User: Which surface of the target does this nanobody cover? The target is Protein C10 from Aspidochirotida, possibly just one domain of it.

Target: MSLHMEPKLSLEDTKAALTDILDALLAPANKEKLDDARKVAGNDMMKMMHHVFPLVTKIQQEVIQKHGFGSEGEDAIKFVQTVRQYEIQDAEVAQLALRLKSNFLPPHPTMAPPQTP

Starting nanobody: QVQLQESGGGLVQAGGSLRLSCAASGRTYWNWAWGWFRQAPGKEREFVAAIASLFWFRKYVDSVKGRFTISRDNSKNTVYLEMNSLKPEDTAVYYCGAVYFDKKKKEPKDNDWYWGQGTQVTVSS

Predicted complex (target, then binder):
Amino acid sequence: MSLHMEPKLSLEDTKAALTDILDALLAPANKEKLDDARKVAGNDMMKMMHHVFPLVTKIQQEVIQKHGFGSEGEDAIKFVQTVRQYEIQDAEVAQLALRLKSNFLPPHPTMAPPQTP
Amino acid sequence: QVQLQESGGGLVQAGGSLRLSCAASGRTYWNWAWGWFRQAPGKEREFVAAIASLFWFRKYVDSVKGRFTISRDNSKNTVYLEMNSLKPEDTAVYYCGAVYFDKKKKEPKDNDWYWGQGTQVTVSS
């Protein structure tokens, strides 16, 4: 049925992509914008969805394009599906994924990022 | 433009279940963050559940954890809230809300909210 060189990454390439996303979120210009957005949002999930989610998502999508994914929603879904498959099998992917997901949470609603280093 | 339409509300006995749906027309891909919110009489609108457009992230208010499940069907551009073990305190108008990340906006935070008109959920003892 078409070509199906799956756009999935290998395990190691998936770890690299997740690491690159996390590094991009910490880059000084991005971190400054994220810190400002989180300050506005506080613990309000509606404000998190409005101010923080778009910025995290934009950064994530920019990075995965460097890892062979297109900019369309279906390509982003394929990246997420790849991560979820490895998350079940590999503890490092699970930890990286959890760190990425934590960027969608208000600061300090739970003290601990569970099961992260 | 984007329009959201909720369905699936109604009257149910305590302990019962309902499944809410929120169908979007228009733009349908990665640029959405979706959420369910509710407003009980005399209270402010409260966050219930959220799912990122990529369905990687799900978050729930503590009072519904383990009872409610948010999910998305990519083929139908629809988000669901499956509500089990319903309690009288879950009685509220439930709203679907979404943020569409329009690349024409100067900053991501300038993106618009879109809201459905709400669907009533009533849980009787």
């Amino acid at each position: 049925m078409s070509l199906h060189m799956e756009p999935k990454l290998s395990l190691e390439d998936t770890k690299a992509a997740l690491t690159d996303i996390l590094d991009a979120l910490l880059a000084p210009a991005n971190k400054e914008k994220l810190d400002d957005a989180r300050k506005v949002a506080g613990n309000d999930m509606m404000k998190m969805m409005h101010h923080v989610f778009p910025l995290v998502t934009k950064i994530q999508q920019e990075v995965i394009q460097k890892h062979g994914f297109g900019s369309e929603g279906e390509d982003a879904i394929k990246f997420v599906q790849t991560v979820r498959q490895y998350e079940i099998q590999d503890a490092e992917v699970a930890q990286l994924a959890l760190r990425l997901k934590s960027n969608f949470l208000p600061p300090h609603p739970t003290m601990a990022p569970p099961q992260t280093p | 433009q984007v329009q959201l339409q909720e369905s699936g509300g109604g009257l149910v006995q305590a302990g019962g279940s309902l499944r809410l749906s929120c169908a979007a027309s228009g733009r349908t891909y990665w640029n959405w963050a979706w959420g369910w919110f509710r407003q009980a009489p005399g209270k402010e609108r409260e966050f219930v559940a959220a799912i990122a457009s990529l369905f990687w992230f799900r978050k729930y208010v503590d009072s519904v954890k383990g009872r409610f499940t948010i999910s998305r069907d990519n083929s139908k551009n629809t988000v669901y809230l499956e509500m089990n073990s319903l309690k009288p305190e879950d009685t509220a108008v439930y709203y679907c809300g979404a943020v569409y990340f329009d690349k024409k906006k100067k900053e991501p935070k300038d993106n618009d909210w879109y809201w459905g008109q709400g669907t009533q959920v009533t849980v009787s003892s």

Model: It covers a largely helical, hydrophobic face, including target M45, M46, M49, F53, V80 and F104. Numbering is sequential along each chain, with no antibody scheme. Every structure and outcome here is a computer prediction, not a laboratory measurement.

User: The first round mutates the binder's CDR2 with W56->V and F57->L. W56 touches target V80, V83 and K101, and F57 touches target F104 and L105. How is binding affected?

Model: Predicted binding strength decreases. The pose shifts, leaving V56 against target R84 and L57 against F104 alone. The smaller side chains may give up packing without adding polar partners.

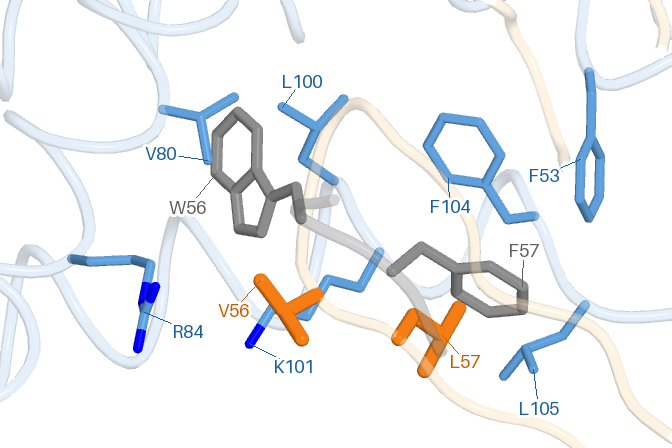
W56->V and F57->L near target V80, R84 and F104, with old side chains gray, new ones orange and target residues blue. The close-ups each come from a single predicted structure, whose polar contacts are dashed; only those that persist from model to model count as bonds in the text.

User: Does A33->P with L54->W and F57->Y keep, gain or lose binding? A33, in CDR1, contacts target M49 and F53, while L54, in CDR2, contacts V80.

Model: It is expected to keep it, so the start remains the working design. In a shifted pose, P33 retains alanine's partners, W54 meets target T57 and Q60, and Y57 meets F53 and L105. New packing seems to offset what is lost.

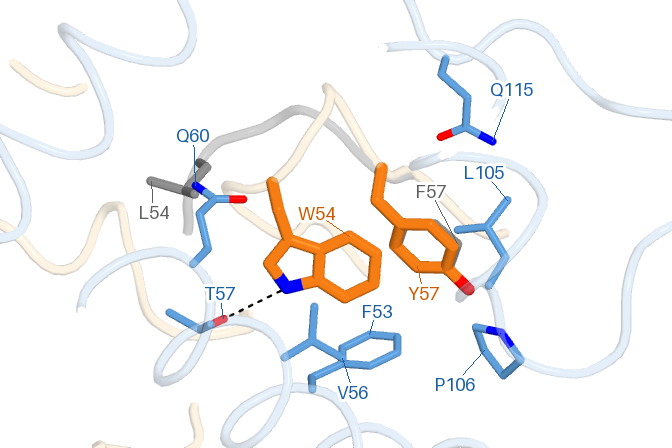
L54->W and F57->Y near target F53, T57, Q60 and L105, with the old binder overlaid on the new pose.

User: Is F57->Y with P108->V and N111->D a downgrade? In CDR3, P108 rests on target P54 and L55, and N111's backbone hydrogen-bonds to target H50.

Model: Yes, a predicted downgrade. The binder moves, Y57 touches target K101 and L105, V108 touches H50 and P54, and D111 has no stable partner. Since Y57 was tolerated before, I suspect the CDR3 mutations.

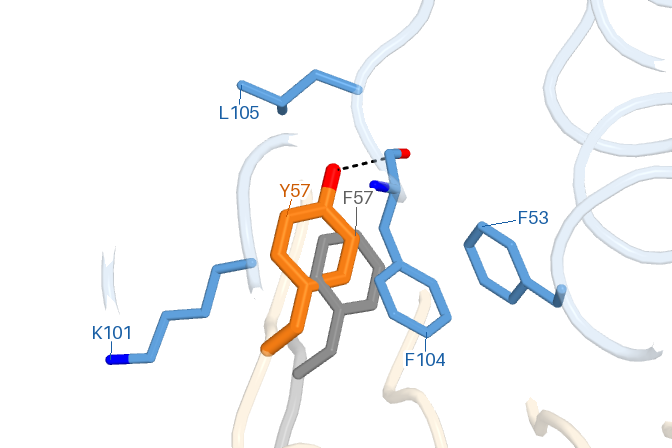
F57->Y beside target F53, K101, F104 and L105.

User: What do L54->V, F55->K and G97->A do? L54 contacts target V80, F55 grazes V80 and R84, and G97 in CDR3 grazes M49.

Model: Modelled binding strength falls sharply, and no reliable pose emerges. Lysine near target R84 could be repelled, but there are no contacts to check that against.

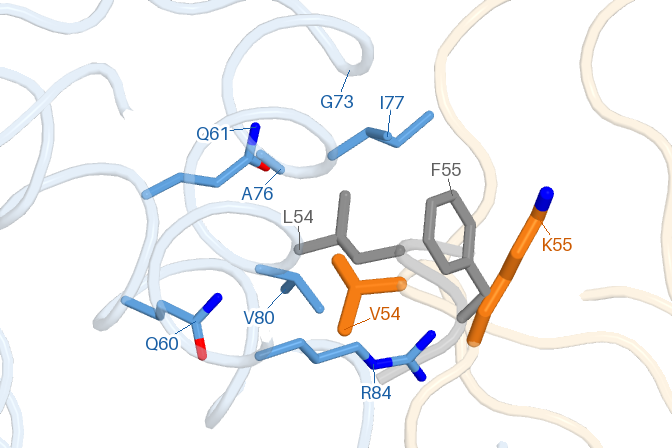
L54->V and F55->K near target I77, V80 and R84.

User: How about F101->I and K109->R in CDR3? F101 has no steady partner, and K109's backbone bonds to target H50.

Model: The prediction is that binding holds, and the working design stays. I101 reaches target P54 and T57. R109 keeps the H50 bond, plausibly because it uses the backbone.

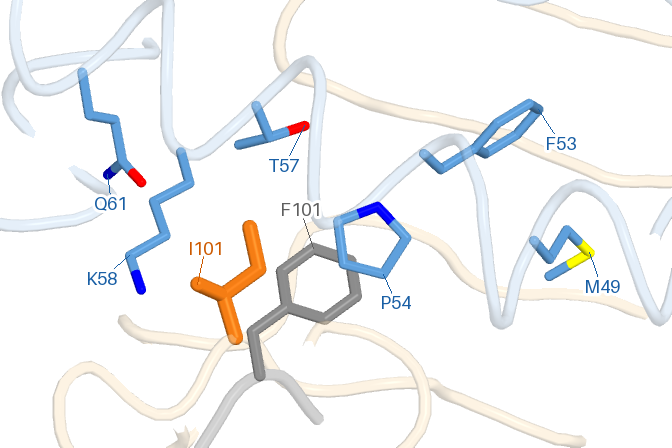
F101->I beside target P54 and T57.

User: Would Y29->G, G97->R and N111->V be a step down? Y29, in CDR1, makes no lasting contact, while G97 borders target M49 and N111 bonds to H50.

Model: Yes, the model marks it down. G29 stays free, R97 brushes target M46, and V111 lies against P54. Binder positions 109 and 111 both lose their H50 bonds, which a new one from W113 apparently cannot offset.

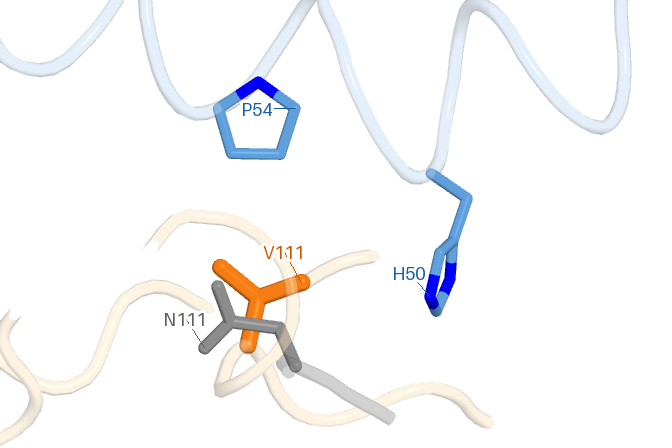
N111->V beside target H50 and P54.

User: What is the impact of G35->F, F101->L and P108->F? G35, in CDR1, lightly touches target M49, F101 is free, and P108 lies on target P54 and L55.

Model: Predicted strength drops steeply, with no dependable pose. Rings replacing compact glycine and proline may crowd the interface, though neither is tested alone.

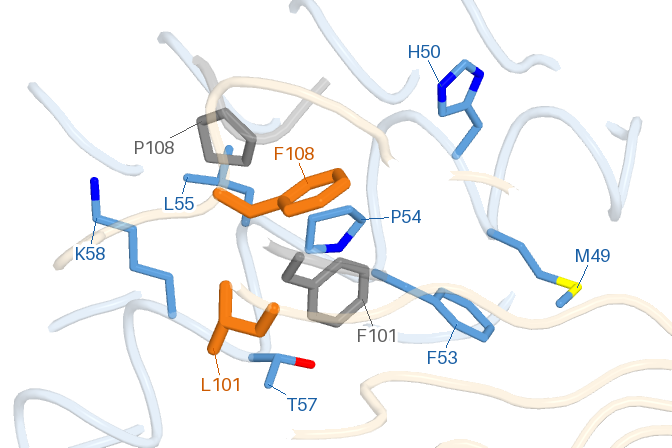
P108->F and F101->L near target H50, P54 and L55.

User: Does binding change with L54->N, F57->L and F101->G? L54 touches target V80, F57 touches F104 and L105, and F101 has no firm partner.

Model: It is expected to stay level, so nothing carries forward. N54 hydrogen-bonds to target Q60, L57 retains F104, and G101 stays free. That bond and new packing by binder W32 may offset losing K109's bond to target H50.

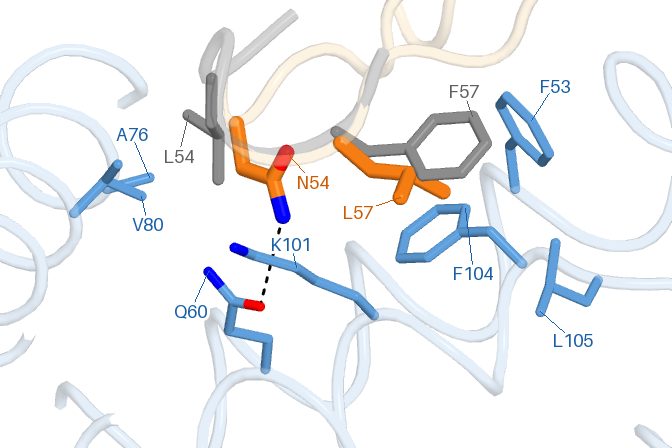
L54->N and F57->L near target Q60, V80 and F104.

User: Is G35->S with N111->T a downgrade? The originals skim target M49 and bond to H50, respectively.

Model: Yes, as modelled. S35 presses on target M49, but T111 only brushes H50 and P54, and binder K109 loses its H50 bond. Binder R58 also nears the like-charged target R84. A disturbed grip on H50 may contribute.

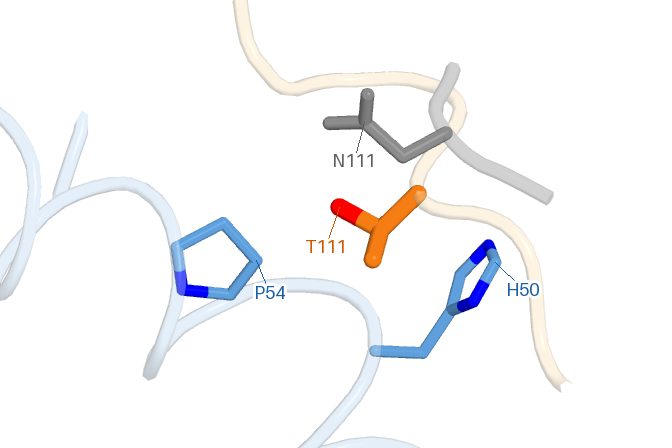
N111->T beside target H50 and P54.

User: And the effect of G35->R with K109->Q? G35 borders target M49, and K109 bonds to H50.

Model: Computed binding is far weaker, and the pose is unresolved. A long, charged arginine probably fits poorly beside methionine, though Q109 may share the blame.

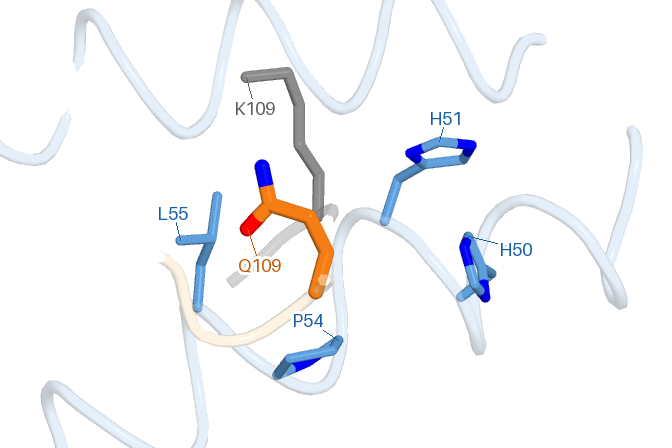
K109->Q near target H50, H51 and P54.

User: Does G35->S with P108->R keep, gain or lose binding? G35 skims target M49, and P108 contacts P54 and L55.

Model: A loss is predicted. The pose moves, S35 meets target M49, R108 just reaches K58, and binder N111 loses its H50 bond. Proline may help hold this loop in shape.

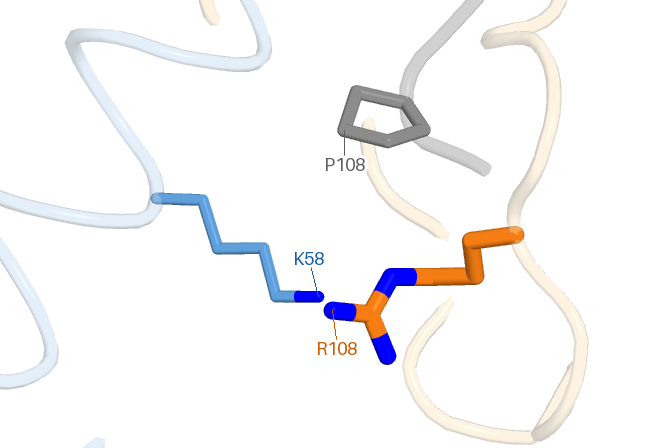
P108->R near target K58, with the old binder overlaid on the new pose.

User: Are W30->S and W34->F, in CDR1, a step down? W30 lies against target G73, and W34 grazes M49.

Model: No, a lateral move in the model, leaving the working design unchanged. S30 touches target G73 and I77 and bonds to E74's backbone, perhaps compensating for the lost ring. F34 still grazes M49.

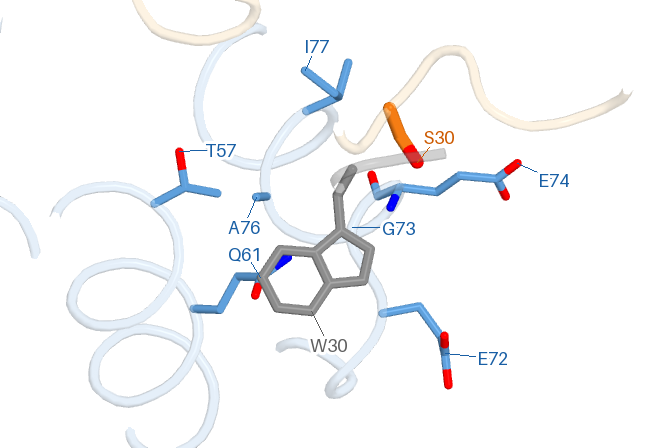
W30->S near target G73, E74 and I77.

User: What do G35->L, L54->D and F55->Y do? G35 borders target M49, L54 contacts V80, and F55 brushes V80 and R84.

Model: Predicted binding weakens. L35 meets target M49, D54 skims I77 and V80, and Y55 rests on R84, bonding through its own backbone. The binder shifts, and its F47 and K59 leave target M45, possibly because leucine needs more room than glycine.

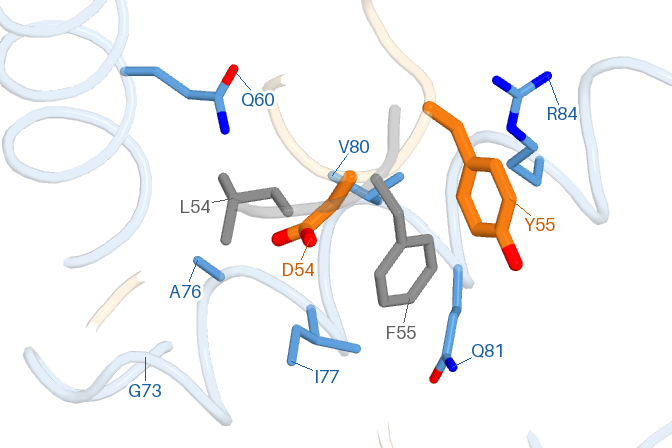
L54->D and F55->Y near target I77, V80 and R84.

User: How do W56->D and K106->R fare? W56 covers target V80, V83 and K101, while K106, in CDR3, has no steady contact.

Model: Binding is predicted to improve, and this becomes the working design. D56 forms a salt bridge with target R84, and the shifted pose brings binder F55 against target F79, V83 and L100. R106 stays free, so the aspartate is the likelier cause, offering a charge that valine could not.

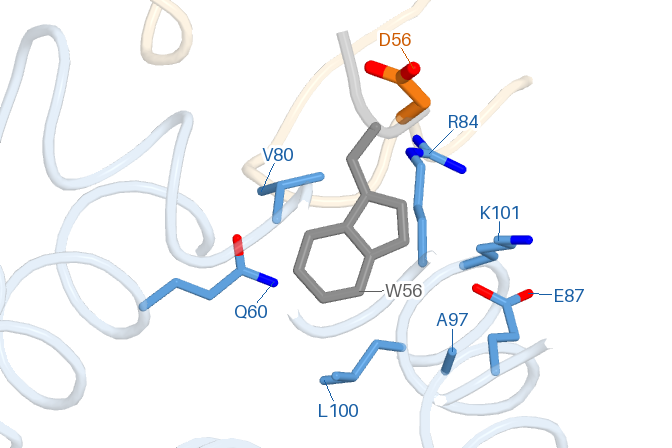
W56->D near target V80, R84 and K101.

User: Is adding W30->Q and A52->F a downgrade? W30 now touches target T57, Q61, S71, E72 and A76, and A52, in CDR2, touches F53.

Model: Yes, a large predicted one. Q30 touches only target I77, while F52 meets M45, M49 and F53. The pose shifts, and binder F55 loses target F79. Serine was tolerated at position 30 in the starting design, so the added bulk at 52 may matter.

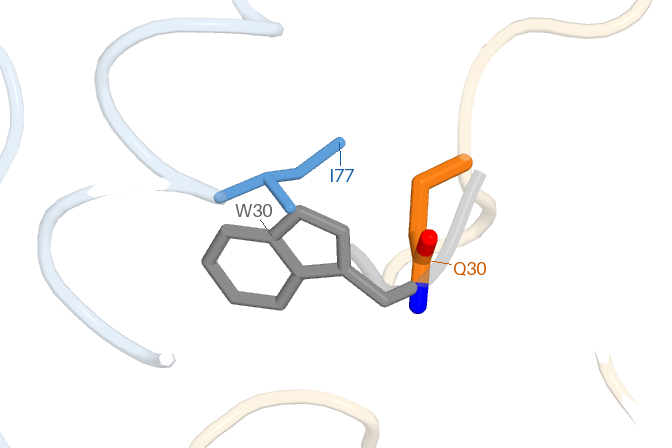
W30->Q beside target I77, with the old binder overlaid on the new pose.

User: What is the impact of S53->E, F55->L and W113->F? S53, in CDR2, contacts target F104, F55 contacts L18, F79, V83 and L100, and W113, in CDR3, contacts M46 and M49.

Model: Predicted strength increases, making this the working design. In a shifted pose, L55 nestles against target F53, V56, T57 and F104, F113 adds H50, and E53 skims I77 and V80. The smaller hydrophobic residues may fit more snugly, but no mutation can be credited alone.

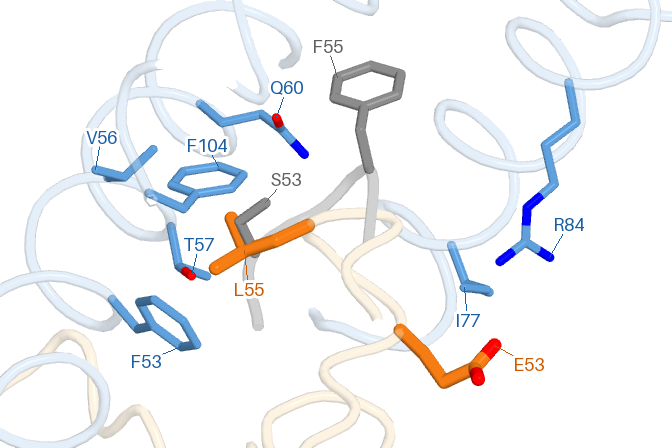
F55->L and S53->E near target F53, V56, I77 and F104.

User: Do N31->S and F101->L keep, gain or lose binding? N31, in CDR1, brushes target Q61 and G73, and F101 now rests on P54 and T57.

Model: They are expected to lose binding. S31 has no stable partner, L101 moves to target K58, and binder D56 loses a backbone bond to target K101. The ring may suit P54 better in this pose.

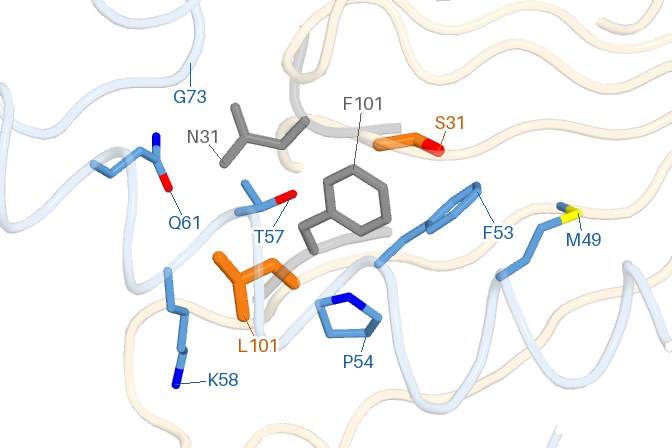
F101->L and N31->S near target P54, T57, K58 and Q61.

User: Which design is best overall, and what does this target want?

Model: The best carries S53->E, F55->L, W56->D, K106->R and W113->F. Its predicted binding is far better than the start's, with a confidently modelled interface.

Final nanobody: QVQLQESGGGLVQAGGSLRLSCAASGRTYWNWAWGWFRQAPGKEREFVAAIAELLDFRKYVDSVKGRFTISRDNSKNTVYLEMNSLKPEDTAVYYCGAVYFDKKKREPKDNDFYWGQGTQVTVSS

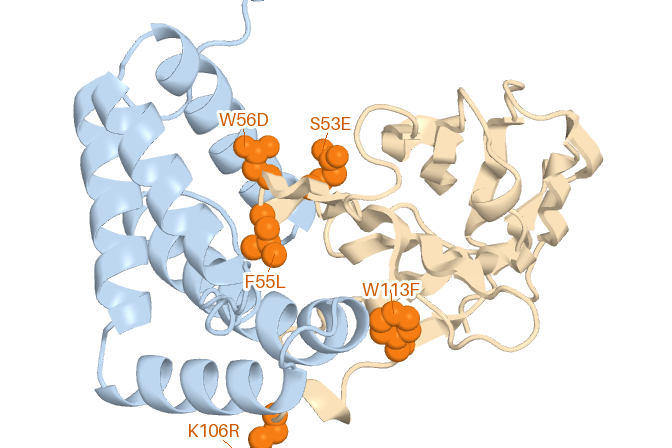
The final complex, target pale blue and binder pale orange, with mutated side chains as orange spheres.

The predictions favor hydrophobic cover for target M45, M46 and M49, supplied by binder F37, F47, F113 and W115. Target F53 and F104 suit the leucine and phenylalanine at binder 55 and 57, and target P54 suits the ring at binder 101. Charge matters at the edges, where binder D56 pairs with target R84 and K101, despite nearby E87, and binder K103 pairs with target E72.

They also favor keeping binder G35, P108 and N111, whose backbone bonds to target H50. Every variant replacing one of these fares worse, though always alongside other mutations. Avoid adding bulk at binder 35 and probably 52, or disturbing the CDR3 loop around target H50.